# Fitting a minibinder to a putative pre-16S rRNA nuclease

How can a small protein cover greasy side chains while also satisfying the charges around them? This site on a putative pre-16S rRNA nuclease from the Terrabacteria group poses that problem, with methionines, valines and a proline lying among arginines and acidic residues. A 63-residue minibinder meets it with two helices.

Target sequence: MSARGRVLALDPGSKRIGMAVSDETRTIASPLRVFTRRTGGLREAVAAVQRAIADTDAVEVVVGYPLTLDGEVGTQARNAAAFAEALRAHVQVPVVLHDERLSSFEAEQMMDEARVRKADRESRLDAVAASLILRSYLDAGEAAG

Starting binder: MSEIEILKELRREAFRKVLEYMDEFEKNNDDGGDDGEEIIEKIFPAFELYQLVNKKLKKLASQ

A model of the two together, with the target as the first chain:
């Protein structure tokens, strides 16, 4: 498989949006940045994603769909779905929800292993979590292919 | 230093390099620069190295 275009993955929170990006062959899923919301408004969040798409030339967006450990749809999953719907109205690339769990827990373990001080995690943790969401999404696509 | 300790240090350093490139990407964006794609291309090999070392350490731990 040659280049298929980059995928941008989002871990949307109430205060921060974690972002990760793949390379064009969709082999590597890497953390990119964390966008900290100033107003918490939807327009601000959509604009941040539009800018990230432009910076990465992403051809697809994946939004994490964080089910509870029981597999139930909770408040966070409902918020992610609403965010994905808003994005679809404002971006020109497909927006896909991806079922994921434990990405924040695994991201914390990665920070612990790297000895990143807790005070230094706020600007990075959600981007690392987004990279785990993206990795899971890409792995699921390979299994189906 | 044991092989496992060396690999743990490489994993840590590779991950911290990724964080440094993320900071560089943010600074370029804050300064109105247009090098975002070039910086992203630095992130990929650094994160790939992290993942390779991490996979080797996980495999050694499962023995």
């Amino acid at each position: 498989m040659s280049a298929r275009g980059r995928v941008l993955a989002l871990d949307p929170g109430s205060k921060r949006i974690g972002m990760a990006v793949s390379d064009e062959t969709r082999t590597i899923a890497s953390p990119l940045r964390v966008f900290t919301r100033r107003t918490g408004g939807l327009r601000e969040a959509v604009a941040a994603v539009q800018r990230a798409i432009a910076d990465t030339d992403a051809v697809e967006v994946v939004v994490g769909y964080p089910l509870t450990l029981d597999g139930e749809v909770g408040t966070q999953a409902r918020n992610a779905a609403a965010f994905a719907e808003a994005l679809r109205a404002h971006v020109q690339v497909p927006v896909v929800l991806h079922d994921e769990r434990l990405s924040s827990f695994e991201a914390e373990q990665m920070m612990d292993e790297a000895r990143v001080r807790k005070a230094d995690r706020e600007s990075r943790l959600d981007a690392v979590a987004a990279s785990l969401i993206l990795r899971s999404y890409l792995d699921a696509g390979e299994a189906a292919g | 230093m044991s092989e496992i300790e060396i690999l743990k240090e490489l994993r840590r350093e590779a991950f911290r390099k990724v964080l440094e490139y993320m900071d560089e990407f943010e600074k370029n964006n804050d300064d109105g620069g247009d090098d975002g794609e070039e910086i992203i291309e630095k992130i990929f090999p650094a994160f790939e190295l992290y993942q390779l070392v991490n996979k080797k350490l996980k495999k050694l731990a499962s023995q």

Every structure here, and every verdict on binding, comes from computation rather than measurement. Each round makes one or more replacements in the incumbent, the best binder so far, and compares the variant with it.

## Round 1

What does F15->M do to recognition of the target? Recognition is predicted to suffer.

In the binder's first helix, F15 rests against target M110, M111, A114 and V128. Methionine keeps M110 and A114 but loses M111 and V128, although binder F47 picks up target S131. A broad ring probably fills this hydrophobic patch better than a thin, flexible chain.

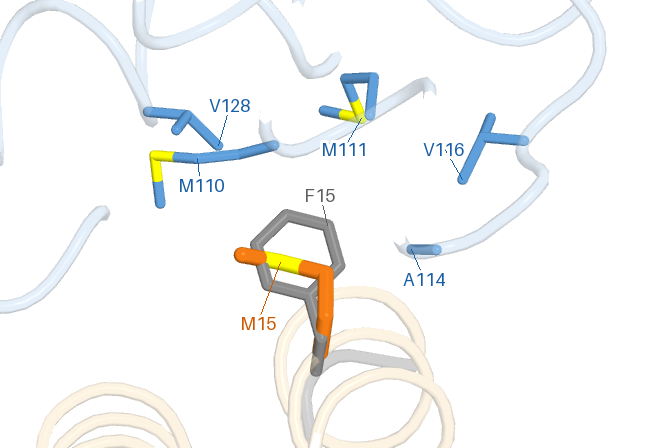
F15->M beside target M110, M111, A114 and V128, with the old side chain gray, the new one orange and target residues blue, as in all close-ups. Dashes in these pictures mark polar contacts in a single prediction; only those that persist from model to model count as bonds in the text.

## Round 2

How do R16->H, L19->K, D23->F and F25->Y change affinity? They probably lower it sharply.

The variant has no reliable docked structure. In the incumbent's first helix, R16 hydrogen-bonds to the backbone of target A114 and R115, L19 and D23 meet target R124, and F25 lies against target L32, R33 and D55. Removing the acid that pairs with R124 while adding a lysine nearby may be costly, but no replacement can be singled out.

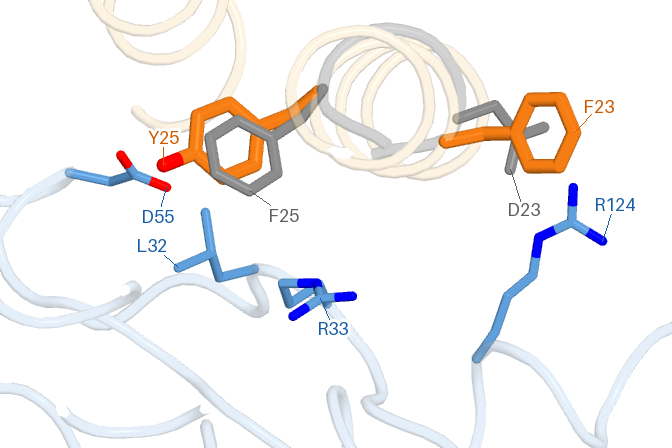
F25->Y and D23->F overlaid on the earlier design's pose, near target L32, R33, D55 and R124.

## Round 3

Should we expect R12->I with E48->I to boost binding? No, expect a decline.

Isoleucine at binder position 12 still touches target A114 and R115 and removes a close approach of positive charges. At 48, in the second helix, it still touches target I28. These contacts do not explain the decline.

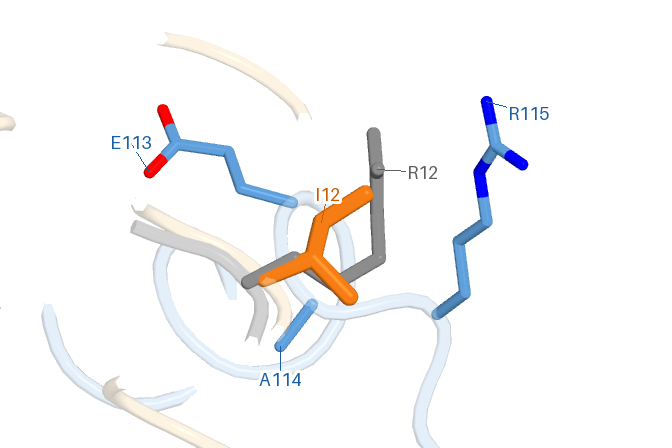
R12->I beside target E113, A114 and R115.

## Round 4

Is the effect of E48->I alone positive, negative or null? The predicted effect is negative.

Contact with target I28 persists, while binder V18 loses target P31. Pairing two isoleucines looks attractive, but position 48 may be exposed enough to prefer a polar group. This replacement could account for the previous decline.

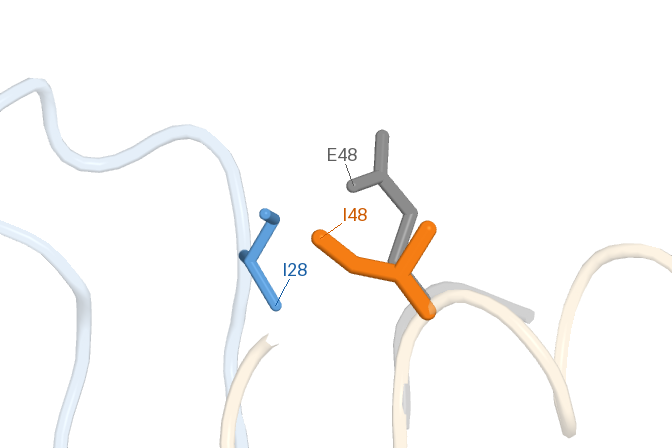
E48->I beside target I28.

## Round 5

Is a variant with L19->N, E26->Q, E48->A and Q51->E worth pursuing? No, it is predicted to bind far worse.

No dependable binding mode emerges. The replacements remove the leucine against target R124, the charge paired with target R33 and most of the side chain against target I28. Binder Q51 only grazes target A29 in the incumbent. The individual costs cannot be separated.

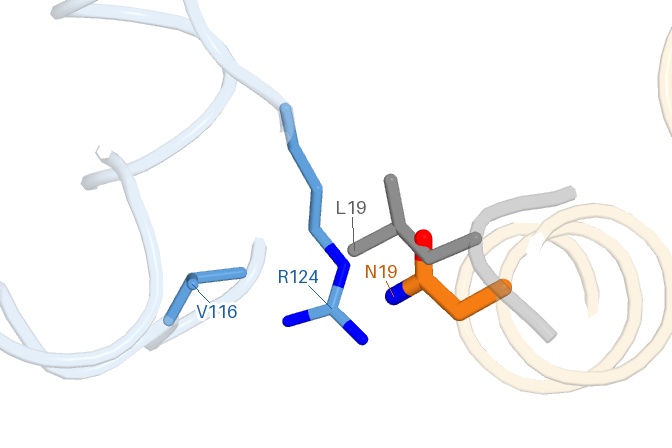
L19->N superimposed on the earlier design's pose, near target V116 and R124.

## Round 6

In which direction do F15->M, K17->A, E37->K and F44->A push binding? Steeply downward, by prediction.

The binder's placement becomes uncertain. In the incumbent, K17 has no lasting target contact and E37 sits near the like-charged target D57. F44 spreads across target V21, S22, D23, I28 and S30, a strand surface that alanine could hardly cover. That loss plausibly compounds the cost of F15->M.

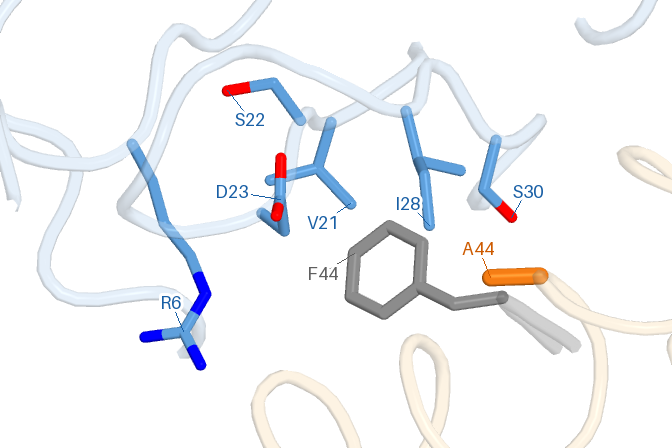
F44->A with target V21, S22, D23, I28 and S30.

## Round 7

What happens to recognition with R11->Q, L19->F, D23->E and E41->F? It is predicted to suffer badly.

The variant finds no convincing position on the target. Binder R11 and E41 can no longer form their salt bridges to target E113 and R6, and both partners of target R124 change shape. Lost charge pairing and crowding are both possible causes.

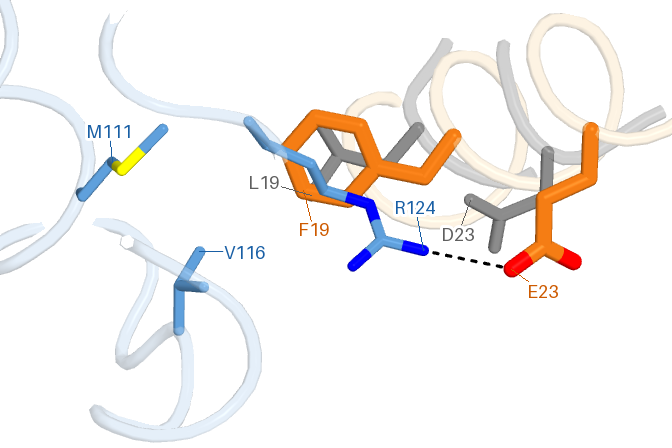
L19->F and D23->E near target M111, V116 and R124.

## Round 8

How does R12->L change affinity? It probably lowers it greatly.

Leucine removes the like charge beside target R115, yet the complex can no longer be modelled with confidence. Isoleucine at this position still docked in round 3, so losing arginine is an incomplete explanation. The contacts leave the difference unresolved.

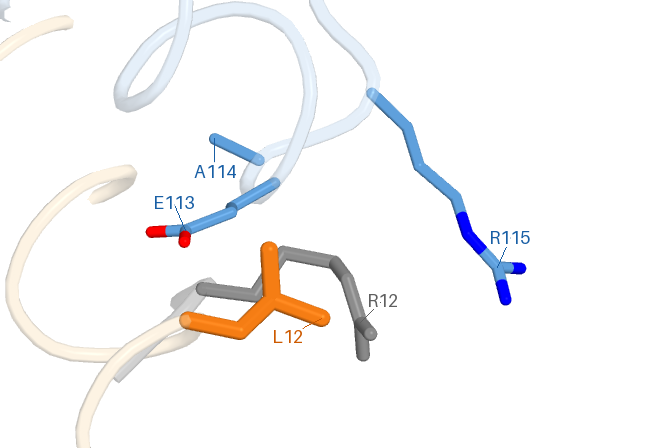
R12->L beside target E113, A114 and R115.

## Round 9

Should we expect M22->W to strengthen binding? No, expect a large decline.

Binder M22, in the first helix, fits among target P31, L32 and R124. With tryptophan, no trustworthy docking remains. The rigid double ring is probably too bulky for a space that methionine can bend into.

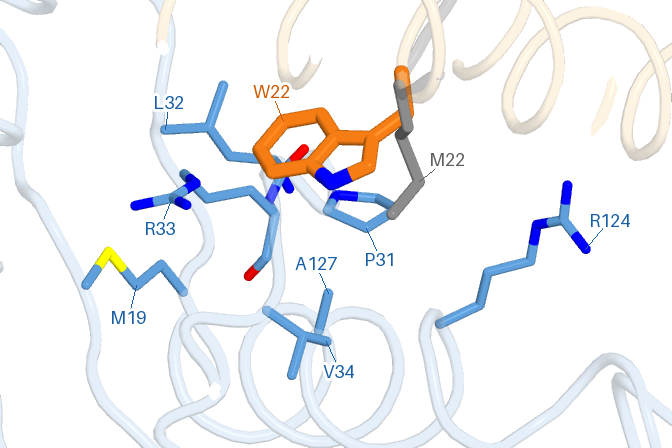
M22->W laid onto the earlier design's pose, among target P31, L32, R124 and A127.

## Round 10

Is the effect of R11->N with Y50->R positive, negative or null? It is computed to be strongly negative.

Again the docking is unreliable. Asparagine cannot reproduce binder R11's salt bridge to target E113, and arginine puts a charge where binder Y50 lies against target M110. Either could be responsible.

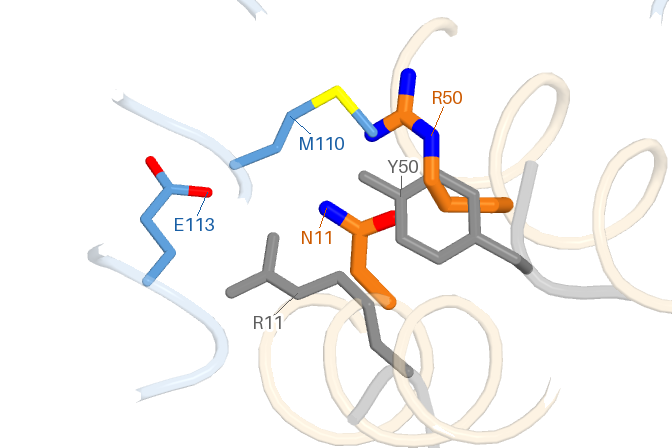
Y50->R and R11->N with target M110 and E113.

## Round 11

Is the F47->W variant worth pursuing? Yes, it is predicted to bind better, and it becomes the incumbent.

In the second helix, F47 lies against target A29, S30, P31 and M110. Tryptophan keeps the packing on S30, P31 and M110 and hydrogen-bonds to the backbone of A29. Its ring NH, which phenylalanine lacks, probably suits this spot where exposed backbone borders a greasy surface.

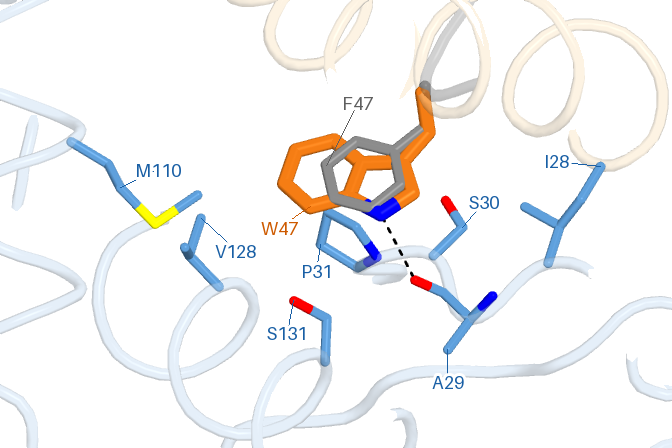
F47->W among target A29, S30, P31 and M110.

## Round 12

In which direction do N29->Q and E48->N push binding? Upward, in the prediction, and both are carried forward.

Near the end of the first helix, binder N29 only brushes target R33, R51 and D55. The longer glutamine hydrogen-bonds to R33 and D55, and binder D30 gains a salt bridge to R33, against which binder E26 now packs. Binder N48 stays polar and keeps touching target I28. The new polar network is a plausible cause, though neither replacement is tested alone.

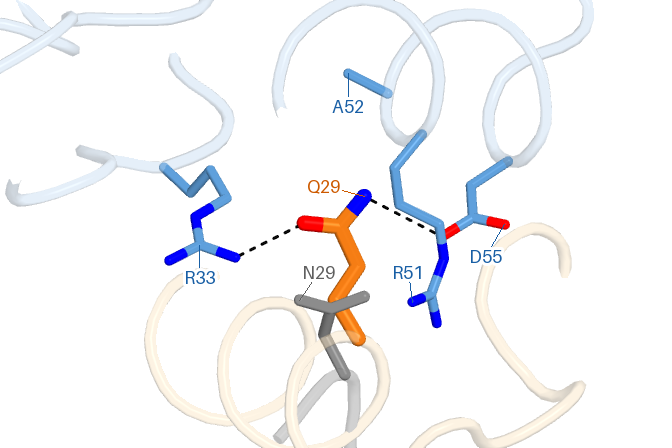
N29->Q with target R33, R51, A52 and D55.

## Round 13

How is recognition affected by E26->T, D30->E, G36->K and A61->E? It is predicted to improve, and all four enter the incumbent.

Binder T26 keeps the packing on target R33, and E30 keeps the salt bridge to it. In the second helix, K36 reaches target D55, which glycine did not contact, while I40 loses target L32. Binder E61, like the alanine before it, stays clear of the target. Lysine beside an acid, and a better helix former than glycine, may help, but the credit belongs to the set.

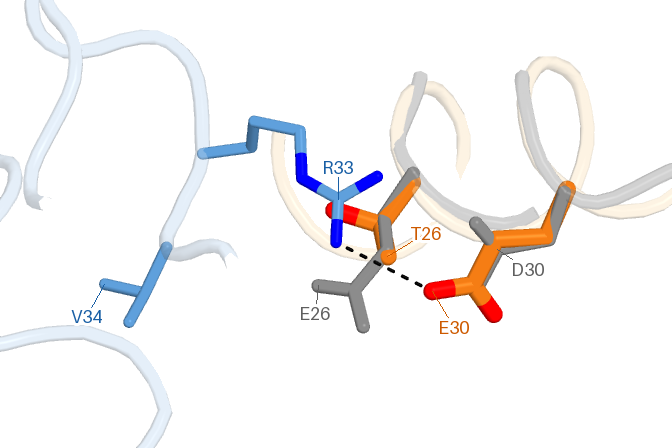
E26->T and D30->E near target R33 and V34.

## Round 14

How does F44->H change affinity? It probably leaves it about the same, so the incumbent stays.

Histidine still covers target V21, S22, D23 and I28, and hydrogen-bonds to target S30. Binder V18 gains target P31, while W47 loses target M110. This partly polar surface seems to accept either ring.

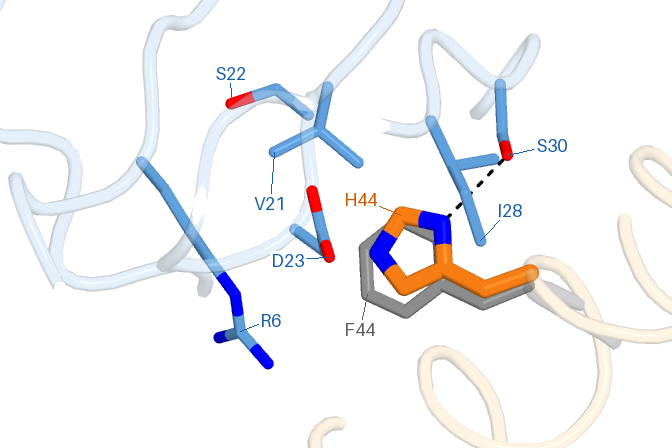
F44->H with target V21, S22, D23, I28 and S30.

## Round 15

Should we expect L19->M, E37->Q, E41->Q and F44->N to boost binding? No, expect little change; the incumbent remains.

Binder M19 adds target V116 to its contact with R124. The incumbent's E37 and E41 both form salt bridges with target R6, whereas Q37 hydrogen-bonds to R6, D57 and the D55 backbone, and Q41 scarcely reaches R6. Binder N44 gives up target V21 and S22 but hydrogen-bonds to S30. Binder F15 and R16 also lose some contacts, so gains and losses may cancel.

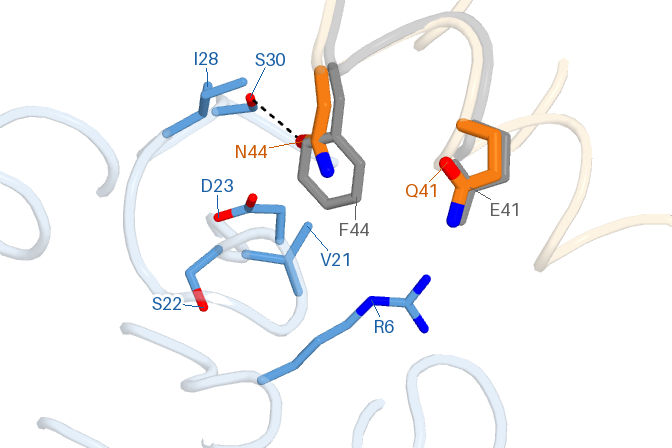
F44->N and E41->Q near target R6, D23, I28 and S30.

## Round 16

Is the effect of R11->I, L19->M, F25->D and K36->F positive, negative or null? The prediction is strongly negative, and the incumbent stays.

Binder I11 loses the salt bridge to target E113, while M19 again reaches V116. Binder D25 pairs with target R33 but leaves L32, and F36 settles on target L32, D55 and T56. Binder R16, T26 and Q29 also lose contacts. The new interactions apparently fail to repay the losses, though no single replacement can be blamed.

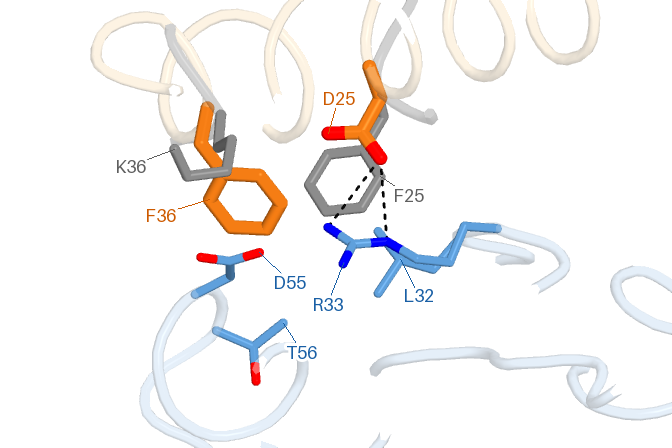
K36->F and F25->D with target L32, R33, D55 and T56.

## What this target wants

The best design comes from round 13 and is predicted to bind far better than the start, with a confidently modelled interface. It carries E26->T, N29->Q, D30->E, G36->K, F47->W, E48->N and A61->E.

Final binder: MSEIEILKELRREAFRKVLEYMDEFTKNQEDGGDDKEEIIEKIFPAWNLYQLVNKKLKKLESQ

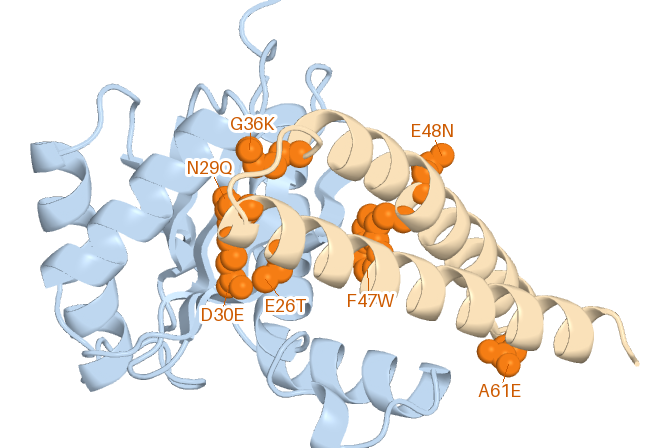
The whole final complex, with the target pale blue, the binder pale orange and side chains that differ from the start as orange spheres.

The predictions favor a hydrophobic centre with closely fitted side chains: binder F15 on the target's M110 to V128 patch, flexible M22 by target P31 and L32, and W47 combining packing with a backbone hydrogen bond. Binder position 44 accepts phenylalanine or histidine, and even asparagine in combination.

Around that centre, they favor complementary polar groups. Binder Q29, E30 and K36 address target R33 and D55. The best design also keeps binder R11 on target E113, R16 on the backbone of A114 and R115, D23 on R124, and acids at 37 and 41 on R6, though those acids give way to glutamine in one comparable variant. Binder L19, F25 and Y50 add packing. These residues change only in groups, so their individual worth is less certain.

The clearest replacements to avoid, on these predictions, are leucine at binder position 12, methionine at 15, tryptophan at 22 and isoleucine at 48.